Nanobody variants against a clostridial anti-sigma factor antagonist

The target is an anti-sigma factor antagonist from Clostridia, possibly a single domain of it: MSGELNIKEENLGDSIEVYLDGEVDIYTSQRLKDKLYGIIEKNQLDLRINCRDLSYIDSTGLGIFVGALKKAKQNGKSIYISELKENIKKLFMITGLDKLFIIEE

Starting nanobody, numbered sequentially along the chain: QVQLQESGGGLVEAGGSLRLSCLGSGLGPKLLIMGWFRQAPGKEREFVASIIWVIGFTNYADSVKGRFTISRDNAKNTVYLQMSSLKPEDTAVYYCAGVSKSGPAVWGQGTQVTVSS

Modelled complex:
Amino acid sequence: MSGELNIKEENLGDSIEVYLDGEVDIYTSQRLKDKLYGIIEKNQLDLRINCRDLSYIDSTGLGIFVGALKKAKQNGKSIYISELKENIKKLFMITGLDKLFIIEE
Amino acid sequence: QVQLQESGGGLVEAGGSLRLSCLGSGLGPKLLIMGWFRQAPGKEREFVASIIWVIGFTNYADSVKGRFTISRDNAKNTVYLQMSSLKPEDTAVYYCAGVSKSGPAVWGQGTQVTVSS
Repeated sequence: MSGELNIKEENLGDSIEVYLDGEVDIYTSQRLKDKLYGIIEKNQLDLRINCRDLSYIDSTGLGIFVGALKKAKQNGKSIYISELKENIKKLFMITGLDKLFIIEE
Repeated sequence: QVQLQESGGGLVEAGGSLRLSCLGSGLGPKLLIMGWFRQAPGKEREFVASIIWVIGFTNYADSVKGRFTISRDNAKNTVYLQMSSLKPEDTAVYYCAGVSKSGPAVWGQGTQVTVSS
């Protein structure tokens, strides 16, 4: 079903890891925004976003990632993004976001 | 198939300005994320600027911040790179690139920019 996104959060002590499962589009973007921004506002830890099960993201979703990074940087923290599928990694490369986020294998 | 064509390159004196254009044409999905890259002789291709037009996000390489401006004409499917305060080190072939949702990246053939001192 279009518009499904499950978000799992895990506190690793020195960072918060978030697992994205599904698609980020117009139907799920607000849920993603509320979750990521809430995590960043509640703690002063680095954010790790595991994208192994992220199958789709549109430009609105990329905007949410950018907004999250700006919030994290205001507190001197970074965002790590891991396990991007190749088609999504290309979006990061074309936008230069791969220079702003810390992209992990 | 979407094709990209750059234009507006040429020879300009240091301190001068140029406006590059990147026109998208052909059959296929519109490119929602577009960027500019450049490659100087003997160097690797490097990121210059990008735009995500739906959300108004722009990003610039540190070397061009404050001097270059990327913009888009949504009606014409055209992306521009306004270059000001040009330096000899800006000399390169400039390429535009774009992606639709999750399709393959599309690249133009490049336009030469030469900045003389």

All structures and effects described here are computed, and none has been measured in the laboratory.

1. M34Y+N59E is predicted to destabilize the complex severely relative to the starting design, which remains the reference (the best design so far). In the reference, binder Asn59 in CDR2 hydrogen-bonds to the backbone of target Thr95, and Met34 in CDR1 grazes target Ile94. The variant cannot be placed reliably on the target. Glutamate is longer than asparagine and cannot donate a side-chain hydrogen bond, so it may lose the backbone contact, although the bulky tyrosine could also be responsible.

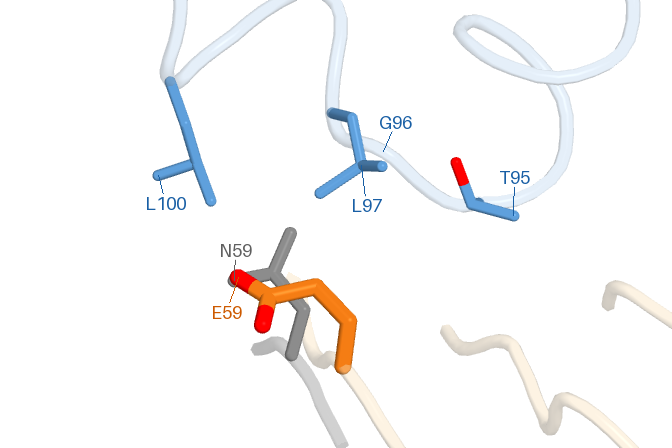
N59E near target Thr95, Gly96, Leu97 and Leu100, with the old side chain in gray, the new one in orange and target residues in blue. These views use one predicted model apiece and draw its polar contacts as dashes; the text follows the consensus of the predictions, so the two can differ.

2. With I55L+N59S, predicted binding is much weaker, and the reference is kept. Binder Ile55 in CDR2 lies lightly against target Ser59, Thr60 and Gly63, but the variant yields no dependable binding geometry. Serine at binder position 59 may be too short to reach the Thr95 backbone, while leucine moves the branch point of residue 55 outward. The two effects cannot be separated.

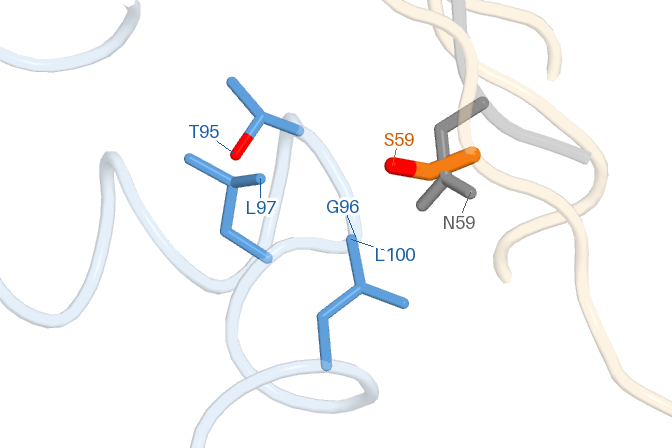
N59S with target Thr95, Gly96, Leu97 and Leu100.

3. W53Y+S102G is predicted to improve binding and becomes the reference. Neither binder position, 53 in CDR2 or 102 in CDR3, touches the target consistently before or after substitution, so the contacts do not explain the gain. A smaller aromatic ring and a more flexible glycine might help the loops settle.

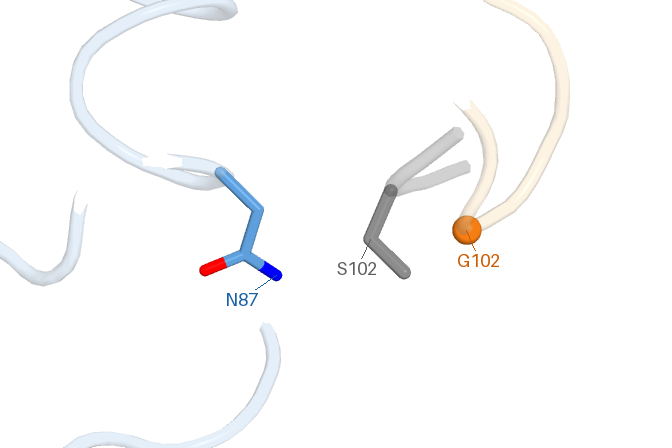
S102G with target Asn87.

4. L32I+V54K+K101S is computed to be favorable, and all three substitutions are carried forward. In CDR3, binder Lys101 only brushes target Tyr56 in the reference, whereas Ser101 rests against it. The shorter side chain may let the loop approach the tyrosine more closely. In CDR2, Lys54 gives up the marginal contact of Val54 with target Ser59, and CDR1 residue 32 makes no lasting contact as either leucine or isoleucine. The gain cannot be assigned to any one substitution.

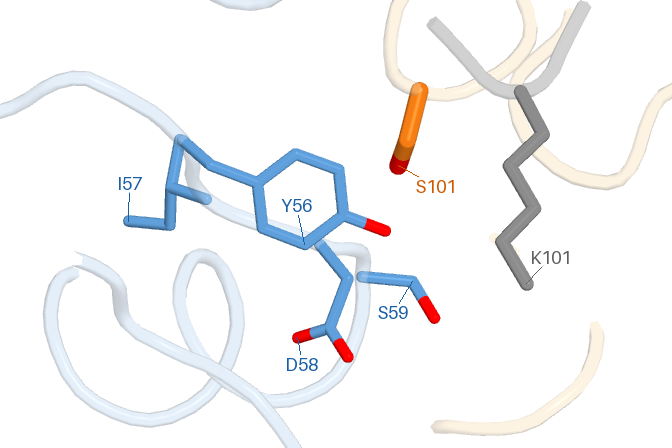
K101S with target Tyr56, Ile57, Asp58 and Ser59.

5. F57M+S100F is predicted to impair binding greatly and is discarded. In CDR2, Met57 retains the contacts of Phe57 with target Val66 and Leu97, but in CDR3, Phe100 loses the faint contact of Ser100 with target Leu91. The nanobody shifts, bringing its Ile32, Ile33 and Ile55 against target Leu91, Thr95 and Gly63, respectively. In exchange, binder Asn59 loses its hydrogen bond to the Thr95 backbone, and binder Val99 and Trp107 leave target Ile94. This suggests that the contacts around Ile94 and Thr95 are worth more than those replacing them.

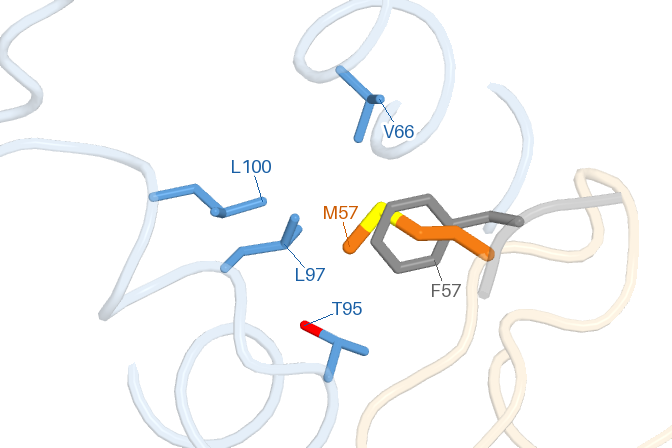
F57M with target Val66, Thr95, Leu97 and Leu100.

6. For I52L+S100T+S101G, predicted binding is far weaker, so the reference stands. Binder Ile52 in CDR2 nestles among target Ser59, Leu62 and Thr95, while Ser100 and Ser101 lie by target Leu91 and Tyr56. No trustworthy arrangement emerges for the variant. Leucine may fit the Ile52 site poorly despite having the same volume, but glycine also removes the side chain next to Tyr56, and threonine adds a branch at position 100.

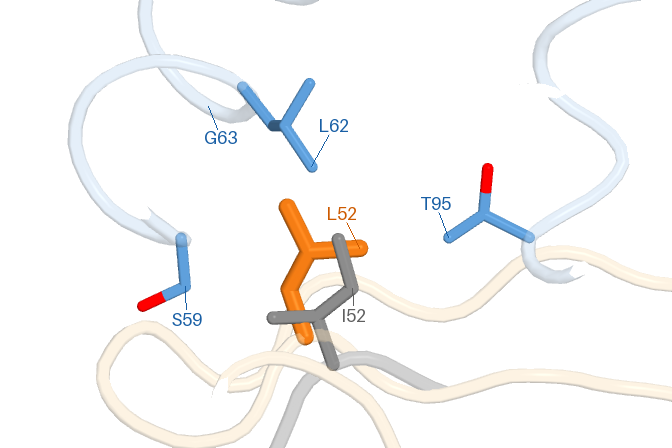
I52L with target Ser59, Leu62, Gly63 and Thr95.

7. S50R+S100K is computed to be highly unfavorable and is not retained. Binder Ser50 in CDR2 sits against target Thr95 and hydrogen-bonds to its backbone, a close approach that suits a small hydroxyl side chain. Arginine probably lacks room there, and Lys100 would put a charge near the nonpolar target Leu91. The position of the variant on the target is too uncertain to test either explanation.

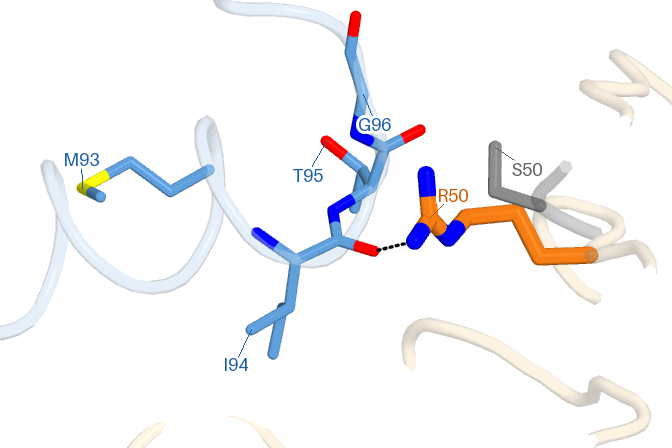
S50R with target Met93, Ile94, Thr95 and Gly96.

8. The CDR1 pair I33T+G35R is predicted to destabilize the complex greatly, leaving the reference unchanged. Binder Ile33 contacts target Ser59 in the reference, whereas Thr33 meets target Ile94 and Thr95. Arg35 presses on Ile94, which Gly35 only skims. The nanobody moves, and its Ile32 reaches target Asp58 and Leu91 while its Ile52 reaches target Leu97. However, framework Phe37 loses Ile94, and framework Phe47 loses target Thr95 and Gly96. The arginine plausibly fills space that Ile94 needs and pushes the framework away, although its effect is not isolated.

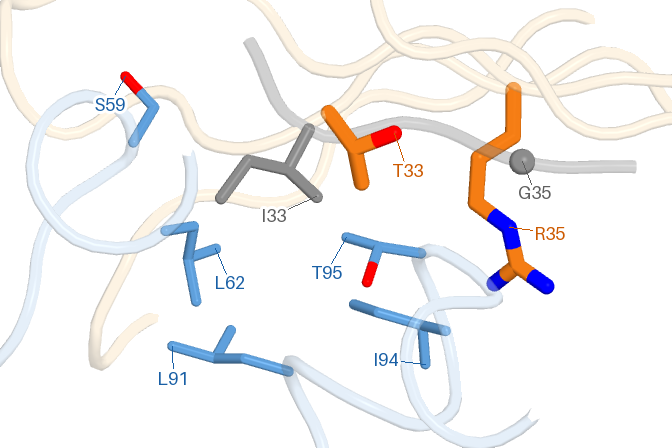
I33T+G35R with target Ser59, Leu62, Leu91, Ile94 and Thr95.

9. F57M+S101F gives much weaker predicted binding and is set aside. Binder Phe101 extends beyond the Tyr56 contact of Ser101 to target Ile57, Asp58, Ser59 and Leu91, and binder Ile33 gains target Leu91, Ile94 and Thr95. Meanwhile, Met57 keeps target Val66 but loses Leu97, and framework Trp107 parts from Ile94. The added contacts evidently do not compensate. As in variant 5, which shares F57M, the decline coincides with the loss of the contact between Trp107 and Ile94.

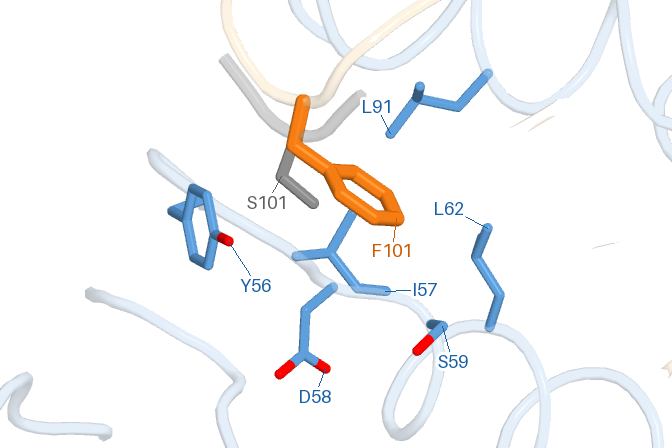
S101F with target Tyr56, Ile57, Asp58, Ser59, Leu62 and Leu91.

10. I33M+M34L is predicted to impair binding severely, and the reference is retained. Binder Ile33 and Met34 normally meet target Ser59 and, marginally, Ile94, but the variant has no well-defined placement. Both substitutions preserve hydrophobicity, so shape is the likelier problem. Methionine may be too long at position 33, or leucine at 34 may alter how CDR1 is supported.

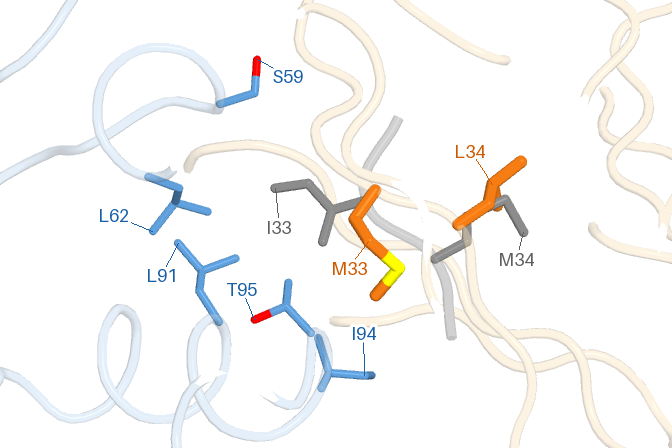
I33M+M34L with target Ser59, Leu62, Leu91, Ile94 and Thr95.

11. A large loss of predicted binding follows I33L+I55L, which is dropped. In the reference, binder Ile33 lies against target Ser59, and Ile55 is in loose contact with Ser59 and Gly63. The variant cannot be docked with confidence, although only the branching of the side chains changes. Leucine carries its bulk farther from the backbone and may crowd this target helix. I55L also appears in variant 2, but again with another substitution.

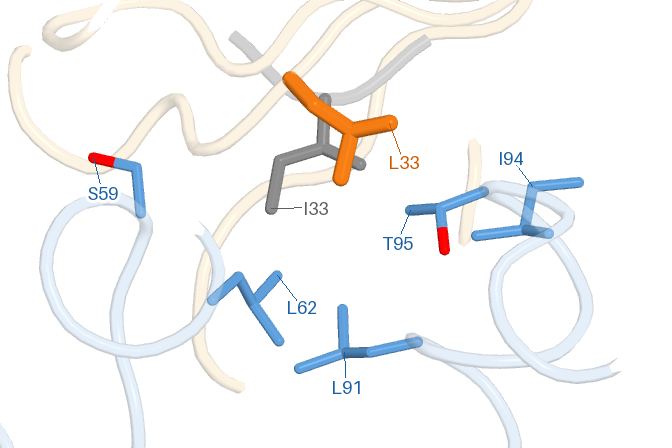
I33L with target Ser59, Leu62, Leu91, Ile94 and Thr95.

12. I33N+S101K is computed to be strongly unfavorable and is not adopted. With no reliable model of the complex, the fate of the Ile33 contact with target Ser59 and the Ser101 contact with target Tyr56 is unknown. Lysine at binder position 101 is already accommodated in the starting design, which makes Asn33 the more likely cause. Its polar amide may be poorly satisfied near target Leu62, Leu91 and Ile94.

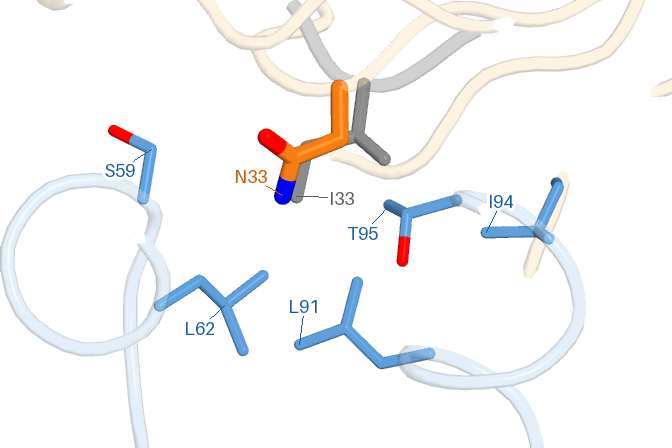
I33N with target Ser59, Leu62, Leu91, Ile94 and Thr95.

13. With I55N+F57L, the complex is predicted to be far less stable, so the reference holds. Both substitutions alter the side of CDR2 where binder Ile55 skirts target Ser59 and Gly63 and binder Phe57 covers target Val66 and Leu97. Asparagine introduces polarity, and leucine offers less nonpolar surface than the ring. Either could matter, but the variant adopts no convincing orientation from which to judge.

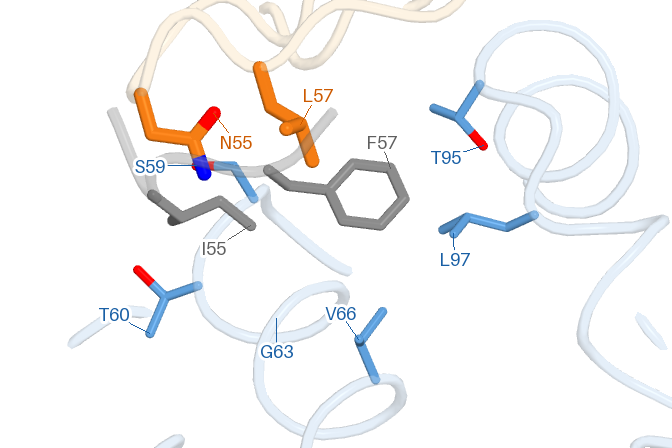
I55N+F57L with target Ser59, Thr60, Gly63, Val66, Thr95 and Leu97.

14. I33A+I55V is predicted to stabilize the complex and becomes the new reference. Binder Ala33 gives up the Ile33 contact with target Ser59 and only grazes Thr95. Val55 sits firmly against target Gly63, where Ile55 makes only slight contact. Binder Ile32 now reaches target Asp58 and Leu91, and the backbone of binder Tyr53 hydrogen-bonds to target Ser59, although binder Phe57 loses target Leu97. Trimming both side chains while keeping them nonpolar appears to let CDR1 and CDR2 close on the helix. This would fit the poor results of variants with leucine or methionine at these positions, but neither substitution is tested alone.

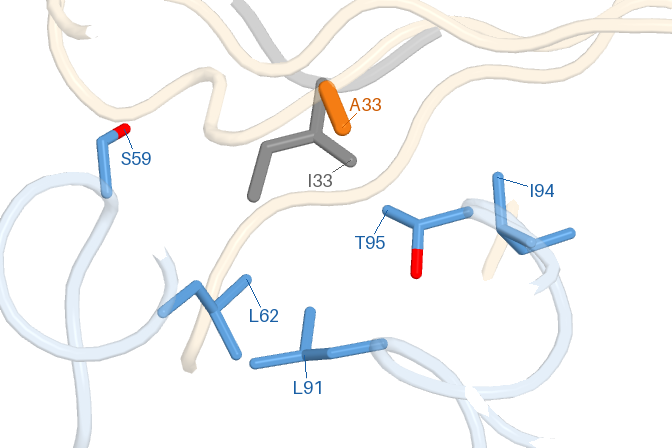
I33A with target Ser59, Leu62, Leu91, Ile94 and Thr95.

15. F57S+P104K leaves predicted binding essentially unchanged, and the reference is kept. Binder Ser57 loses the Phe57 contact with target Val66, and Lys104 in CDR3 loses the glancing contact of Pro104 with target Lys90. Binder Ser101 gains a hydrogen bond to target Tyr56 but loses one to the backbone of target Ile57, and binder Ala105 meets Lys90. The contact of binder Ile52 with target Thr95 and the bond from Tyr53 to target Ser59 also disappear. The ring at binder position 57 thus seems dispensable in this background, which cautions against blaming that position alone for variants 5, 9 and 13.

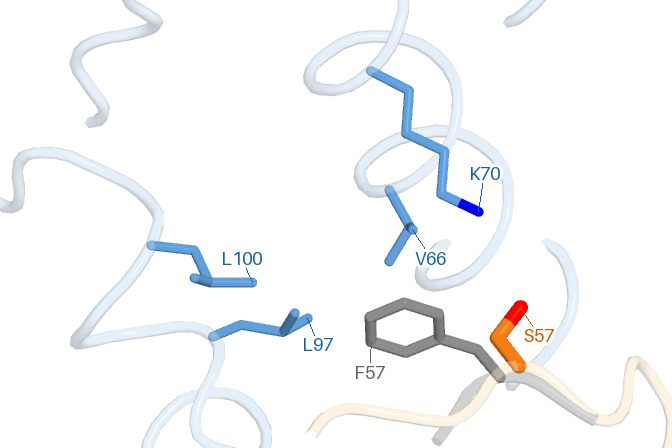
F57S with target Val66, Lys70, Leu97 and Leu100.

16. S101R+P104R is computed to be about neutral and is not carried forward. Binder Arg101 still lies against target Tyr56 and hydrogen-bonds to it, in place of the Ser101 bond to the backbone of target Ile57. Arg104 makes no persistent contact, whereas Pro104 brushes target Lys90. Binder Ala105 again picks up Lys90, and the Tyr53 backbone bond to target Ser59 is lost. These exchanges appear to balance, suggesting that this part of CDR3 has room for long, charged side chains.

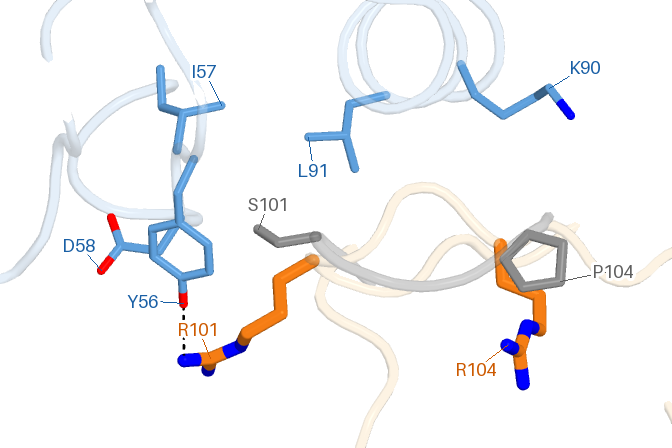
S101R+P104R with target Tyr56, Ile57, Asp58, Lys90 and Leu91.

The best design overall is variant 14, which carries L32I+I33A+W53Y+V54K+I55V+K101S+S102G. Its interface is modelled with confidence, and its predicted binding is much stronger than that of the starting design.

Final sequence: QVQLQESGGGLVEAGGSLRLSCLGSGLGPKLIAMGWFRQAPGKEREFVASIIYKVGFTNYADSVKGRFTISRDNAKNTVYLQMSSLKPEDTAVYYCAGVSSGGPAVWGQGTQVTVSS

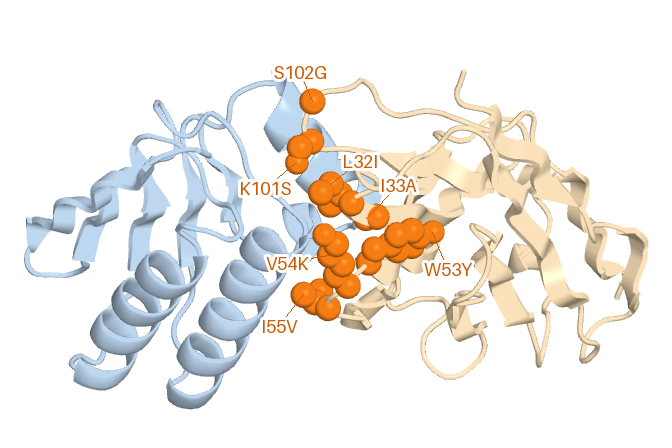
The final complex, with the target in pale blue, the binder in pale orange and side chains that differ from the start as orange spheres.

The predictions favor a binder that encloses target Ile94 with nonpolar side chains, here Phe37, Ala97, Val99, Ala105 and Trp107, with glycine left at position 35. The adjacent target Thr95 and Gly96 are best served by a combination of cover, from binder Phe47 and Ile52, and backbone hydrogen bonds, from the compact polar Ser50 and Asn59. Along the target helix bearing Ser59 and Gly63, the models prefer small nonpolar residues, Ala33 and Val55, with binder Ile32 spanning target Asp58, Ser59 and Leu91 and the Tyr53 backbone bonding to Ser59. The periphery appears more tolerant: serine or arginine at binder position 101 can engage target Tyr56, and positions 57 and 104 accept a pair of polar replacements.

Because every variant combines substitutions, the warnings are tentative. The predictions argue against large or charged residues at binder positions 35 and 50, replacing Asn59, enlarging Ser100, and using leucine or polar residues at 33 and 55. They also disfavor adding contacts elsewhere at the expense of those around target Ile94 and Thr95.